The target is a nonstructural protein from Microviridae sp.

Target sequence: MGVHAPSSSIKGHNMTNQMYSIYDEIIQTYNLPFTAINDADAMRMFYNASLNEDTTLHKSPTDFTLYYVAEYNSDTGSYNNITPPKQIIKLTSLNQQNQINE

Starting nanobody, numbered sequentially along the chain: QVQLQESGGGLVQAGGSLRLSCAASGTITSNYIDGWYRQAPGKQREWVAGITTRGSTKYADFVKGRFTISRDNAKNTVFLQMNSLKPEDTAVYYCNRRDPLRVMEPDPWGKGTQVTVSS

All structures and outcomes here are computed predictions, not measurements.

The first mutant is N96T+V103I+P106S+D107N, all in the binder's CDR3. N96 hydrogen-bonds to target T56, V103 nestles among target I22, N31, L57 and F64, P106 rests on target D54, and D107 hydrogen-bonds to target D54 and T56. The predicted effect on affinity is beneficial, and this mutant becomes the current lead. I103 and N107 keep their predecessors' contacts, and S106 adds a hydrogen bond to target N52. T96 has no lasting contact, and binder P100 loses its backbone bond to target N31. The added bond, fuller packing or less negative charge near target D54 could each help, but this mutant cannot separate them.

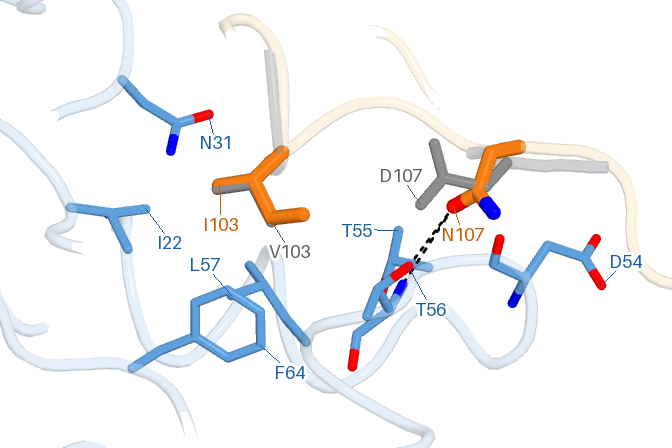
V103I and D107N, old side chains in gray and new in orange, with target residues including I22, N31, D54 and T56 in blue. Dashes in these pictures mark polar contacts in a single prediction; a bond that most other predictions lack is treated as absent in the text.

N107D restores the aspartate where N107 hydrogen-bonds to target D54 and T56. The change is predicted to be strongly unfavorable for binding, and no reliable binding pose emerges. The two side chains are nearly the same shape, so repulsion from target D54 is a plausible cause. The starting design did dock with D107, so the penalty may depend on neighboring residues.

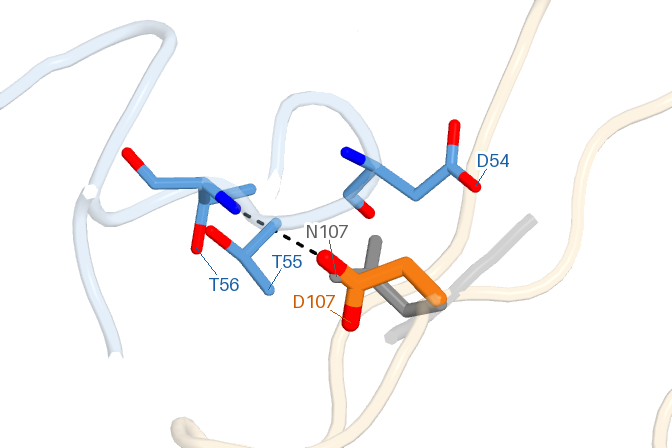
N107D beside target D54, T55 and T56.

M104R replaces a CDR3 methionine lying against target I22, F34 and A49. With this change, the modelled association seems to deteriorate sharply. The binder can no longer be placed with confidence, probably because this nonpolar patch offers nothing to offset a buried charge.

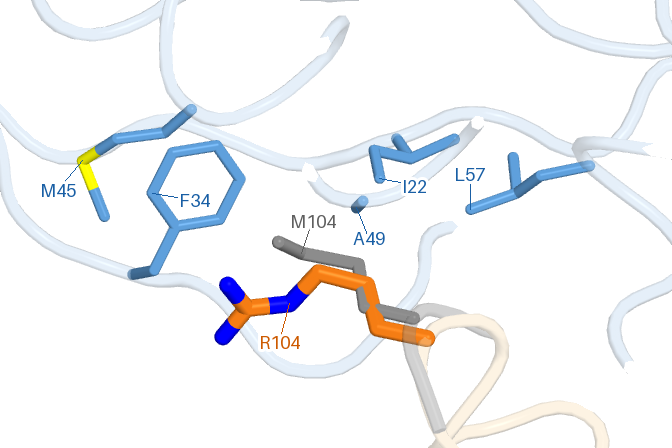
M104R with target I22, F34, M45, A49 and L57.

S106R changes the serine that hydrogen-bonds to target N52 and touches target D54. It is expected to make a much looser binder than the current lead, and the pose becomes uncertain. A positive charge near an aspartate might look attractive, but arginine may be too long for the space serine occupies.

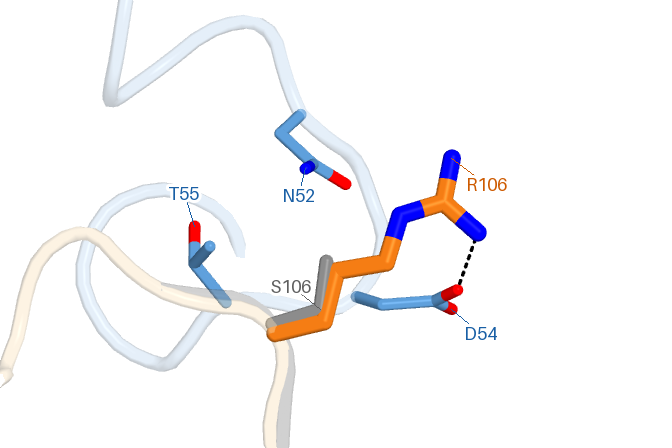
S106R near target N52, D54 and T55.

Consider M104W, which puts a large aromatic group where methionine meets target I22, F34 and A49. Relative to the current lead, predicted affinity is lowered, with no dependable pose. The loss is milder than with arginine, suggesting that nonpolar character suits the patch but a rigid indole fits less well than a flexible chain.

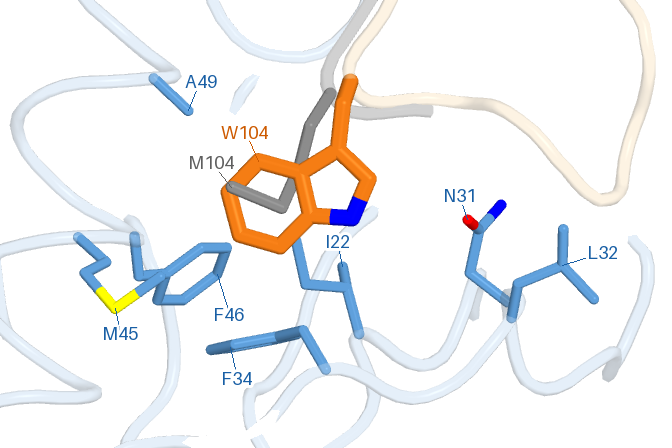
M104W among target residues including I22, F34, M45 and A49.

N107G removes the side chain from a residue that hydrogen-bonds to target T56 and the backbone of target D54. The mutant is predicted to bind far worse, and its placement is unresolved. Glycine probably both forfeits side-chain bonding and loosens the loop. Merely avoiding a negative charge here does not appear sufficient.

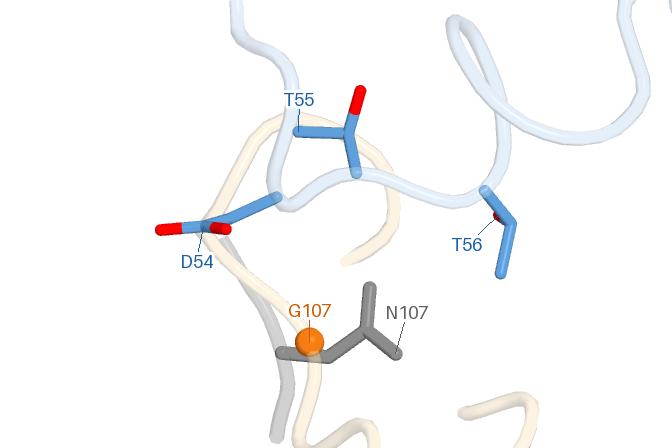
N107G beside target D54, T55 and T56.

L101F alters a CDR3 leucine that leans on target L32 and pairs with it backbone to backbone. No effect on affinity is expected, and the current lead keeps L101. Phenylalanine preserves both interactions and also reaches target T29. The backbone pairing may be what matters most, since the extra contact brings no evident gain.

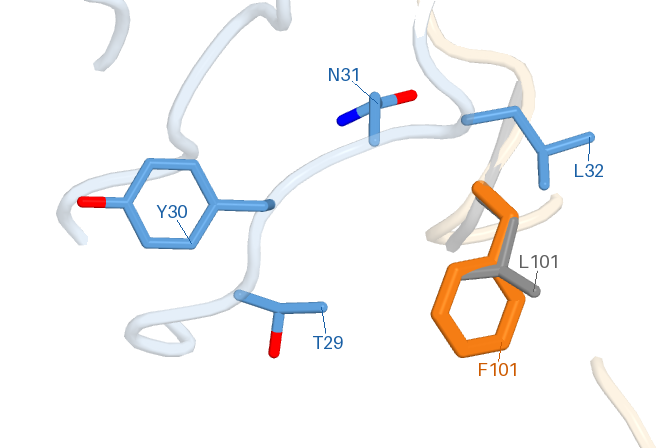
L101F with target T29, Y30, N31 and L32.

K58T shortens a CDR2 lysine that only grazes target I26, I27 and Q28 in the current lead. The change is computed to be neutral for binding and is not kept. Threonine makes no persistent contact, suggesting that the lysine contributes little.

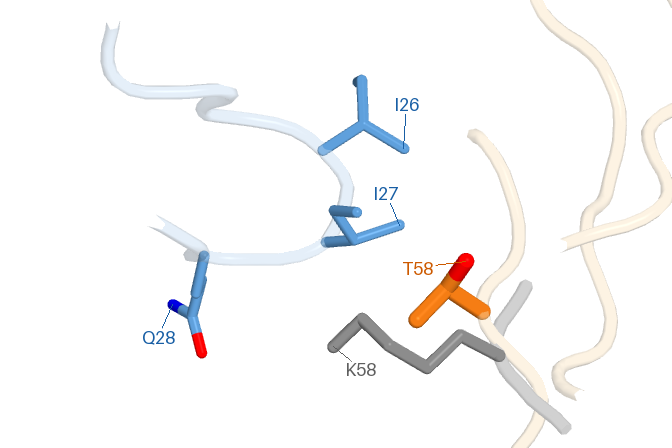
K58T near target I26, I27 and Q28.

R98H replaces the CDR3 arginine that forms a salt bridge with target D24 and lies against target T56. With histidine, the predicted association seems to weaken greatly, and no trustworthy pose remains. Shorter and mostly uncharged, histidine is unlikely to sustain that bridge.

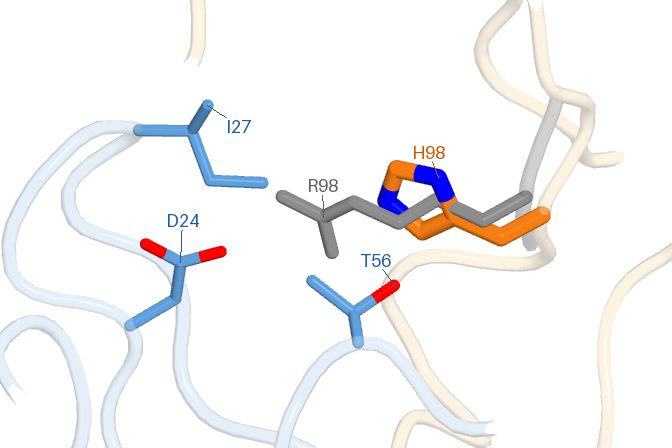
R98H with target D24, I27 and T56.

S106Y keeps a hydroxyl at the position touching target N52 and D54, but mounts it on a ring. By prediction, this likely makes a far looser binder than the current lead. Its contacts cannot be assigned reliably, though the ring probably crowds the site and carries the hydroxyl past serine's partner.

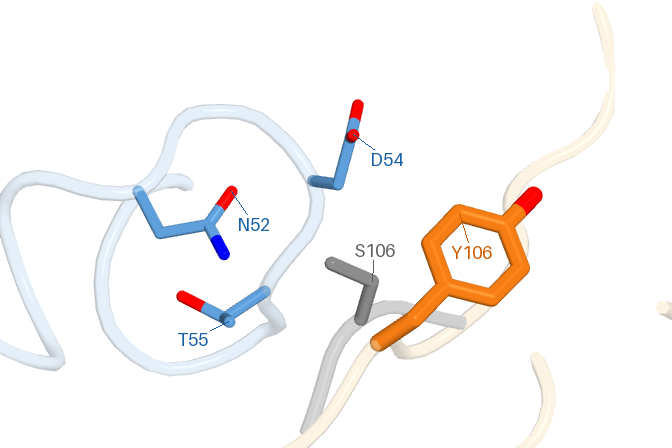
S106Y near target N52, D54 and T55.

Consider S106Q, which offers a flexible, neutral amide where serine bonds to target N52. Computed affinity is greatly lowered, again without a settled pose. Arginine, tyrosine and glutamine differ in chemistry but are all much larger than serine, which points to size as their shared problem.

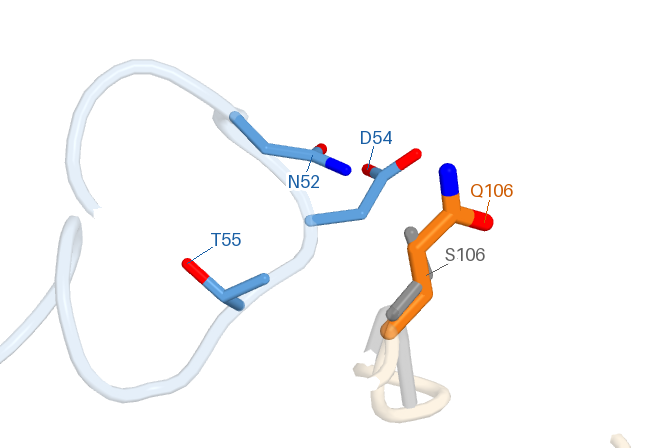
S106Q near target N52, D54 and T55.

D99H changes a CDR3 aspartate that has no stable contact with the target. The mutant is predicted to bind better and becomes the current lead. Histidine makes no stable contact either, so contacts do not explain the gain. Removing a negative charge might favor the loop's bound shape or ease its approach to acidic target residues.

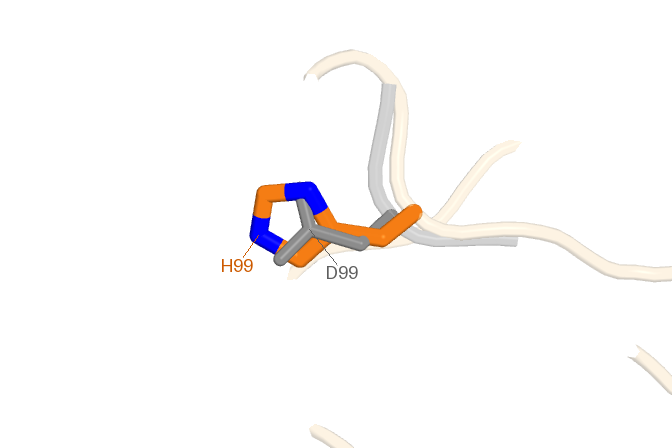
D99H, with no target residue close enough to be drawn.

R98K keeps the positive charge at the position that bridges to target D24 and touches target T56. The predicted effect on affinity is severely detrimental. Lysine retains the salt bridge and hydrogen-bonds to target T56, but other contacts shift. Binder I103 loses target T56 and L57, and binder S106 loses target D54, while binder M104 gains target L57 and binder W109 bonds to the target D54 backbone. Arginine's reach and flat guanidinium group may hold the loop in a way that charge alone cannot.

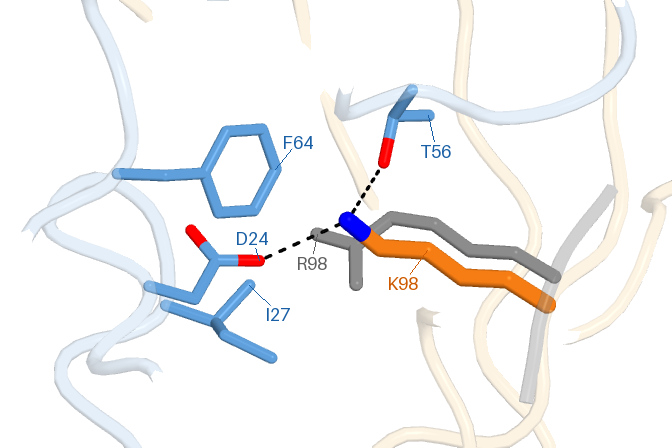
R98K with target D24, I27, T56 and F64.

I33V+R98L+L101Y+R102N alters the CDR1 contact with target I27, the salt bridge to target D24, and CDR3 residues whose backbones bond to target L32 and N31. The combination is predicted to be highly unfavorable for binding. V33 and N102 lose steady contact, L98 merely brushes target T56, and Y101 touches target L32 without the backbone bond. Losing the arginine is a likely contributor, given the other changes at 98, but its share cannot be isolated.

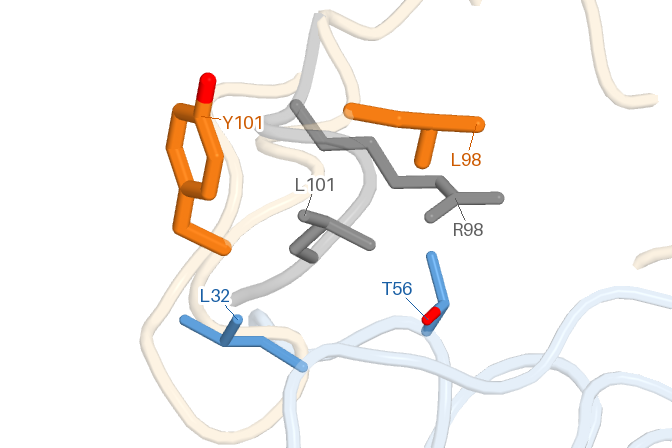
L101Y and R98L with target L32 and T56, the old binder laid onto the new pose.

S30G removes a CDR1 side chain that makes no regular contact with the target. With this change, the modelled association seems to improve, and the mutant becomes the current lead. G30 makes no regular contact either, so the interface offers no explanation. Glycine may allow CDR1 a more comfortable backbone conformation.

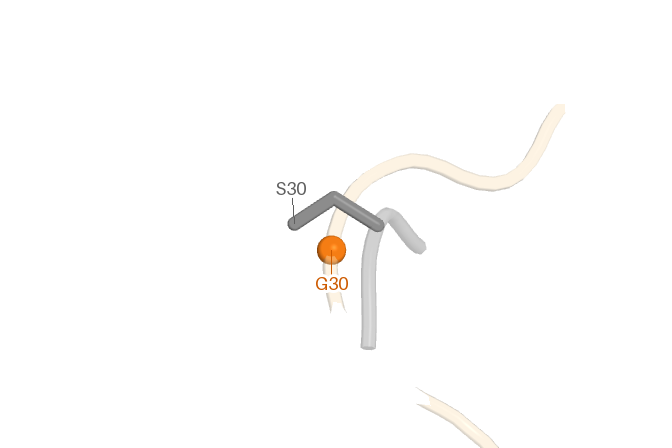
S30G, with no target residue near enough to be shown.

I33A+R102K+S106Q+N107D changes the binder's contact with target I27 and CDR3 residues that meet target N31, L32, N52, D54 and T56. It is expected to give a much looser binder than the current lead, and no convincing pose is found. S106Q and N107D were each very damaging alone and could account for this, leaving the other two changes unjudged.

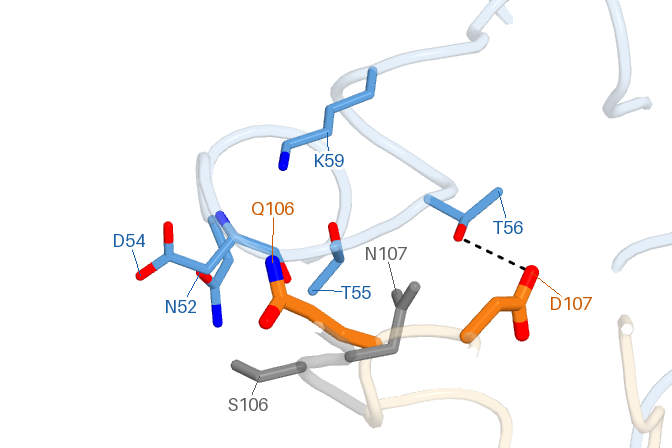
S106Q and N107D with target N52, D54, T55, T56 and K59.

Consider I33D+P100Y+I103V+N107A. In the binder, I33 touches target I27, P100 skims target I27 and N31, I103 sits among target I22, L57 and F64, and N107 bonds to target D54 and T56. Predicted affinity falls steeply. Y100 now rests on target I27 and V103 keeps its site, adding backbone bonds, but D33 loses contact and A107 no longer bonds to target T56. The bridge from binder R98 to target D24 also disappears. New contacts from framework Q44 to target S60 and T62 suggest a shifted pose that does not repay these losses.

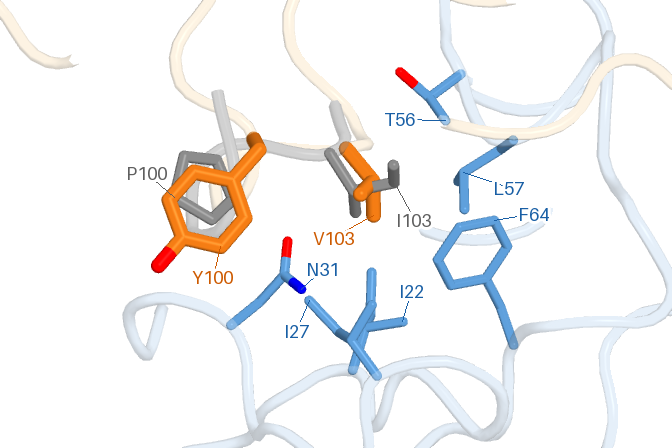
I103V and P100Y with target I22, I27, N31, T56, L57 and F64.

H99D+M104F+S106A+N107A restores the aspartate at noncontacting position 99, replaces the methionine on target I22, F34 and A49, and trims the residues bonding to target N52 and T56. The mutant is predicted to bind far worse. F104 keeps methionine's partners, but the alanines lose those hydrogen bonds, and binder residues 101 to 103 lose their backbone bonds to target N31 and L32. New interactions with target D63 apparently do not compensate, and no single change can be blamed.

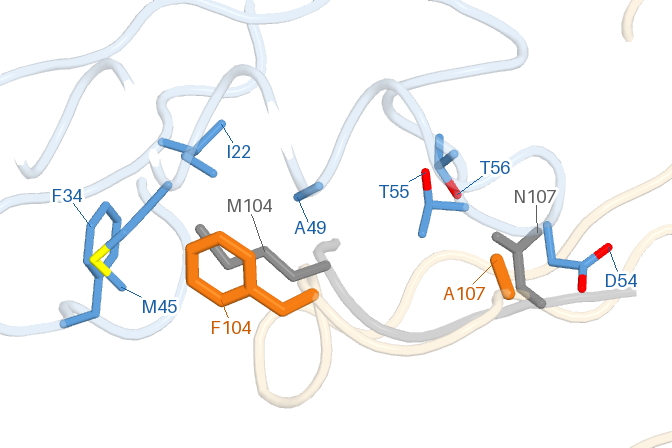
M104F and N107A with target residues including I22, F34, A49, D54 and T56.

P100S+I103L+S106T+N107P changes the proline skimming target I27 and N31, the isoleucine among target I22, L57 and F64, and the residues bonding to target N52, D54 and T56. The expected effect on affinity is strongly detrimental, with no reliable pose. Proline lacks both a backbone NH and asparagine's side-chain amide, making N107P a plausible cause, though the other changes may contribute.

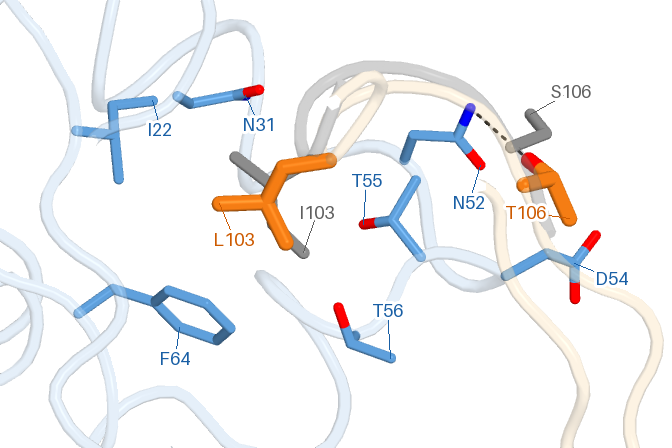
I103L and S106T with target residues including I22, N31, N52, D54 and F64.

The best design overall carries S30G+N96T+D99H+V103I+P106S+D107N. It is predicted to bind far better than the starting nanobody, with a confidently modelled interface.

Final sequence: QVQLQESGGGLVQAGGSLRLSCAASGTITGNYIDGWYRQAPGKQREWVAGITTRGSTKYADFVKGRFTISRDNAKNTVFLQMNSLKPEDTAVYYCTRRHPLRIMESNPWGKGTQVTVSS

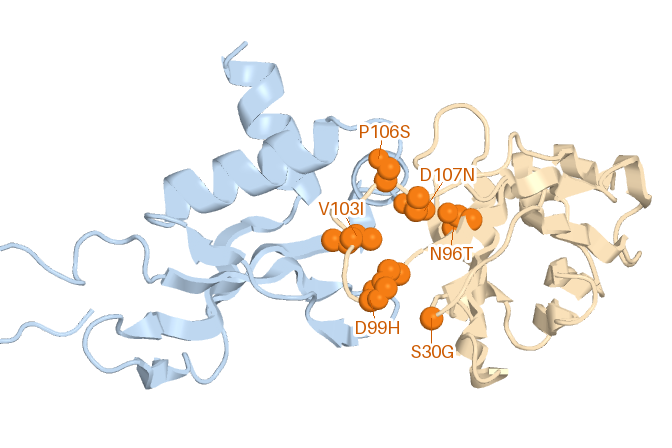
The final complex, with the target in pale blue, the binder in pale orange and side chains that differ from the start as orange spheres.

Against this target, the predictions favor an interface carried by CDR3. They favor arginine at binder position 98, facing target D24, and backbone hydrogen bonds from positions 101 to 103 to target N31 and L32. Nonpolar side chains suit the hydrophobic patch, with I103 against target I22, L57 and F64, and flexible M104 against target I22, F34 and A49. Next to these, the preference is for a small serine at 106, bonding to target N52, and a neutral asparagine at 107, bonding to target D54 and T56. Binder I33, Y37, W47 and W109 supply surrounding contacts.

Binder positions 58 and 101 each tolerate the single change tried, while G30 and H99 are favored without steady target contact. The predictions argue against replacing R98, even with lysine, and against arginine or tryptophan at 104, large side chains at 106, and aspartate or glycine at 107.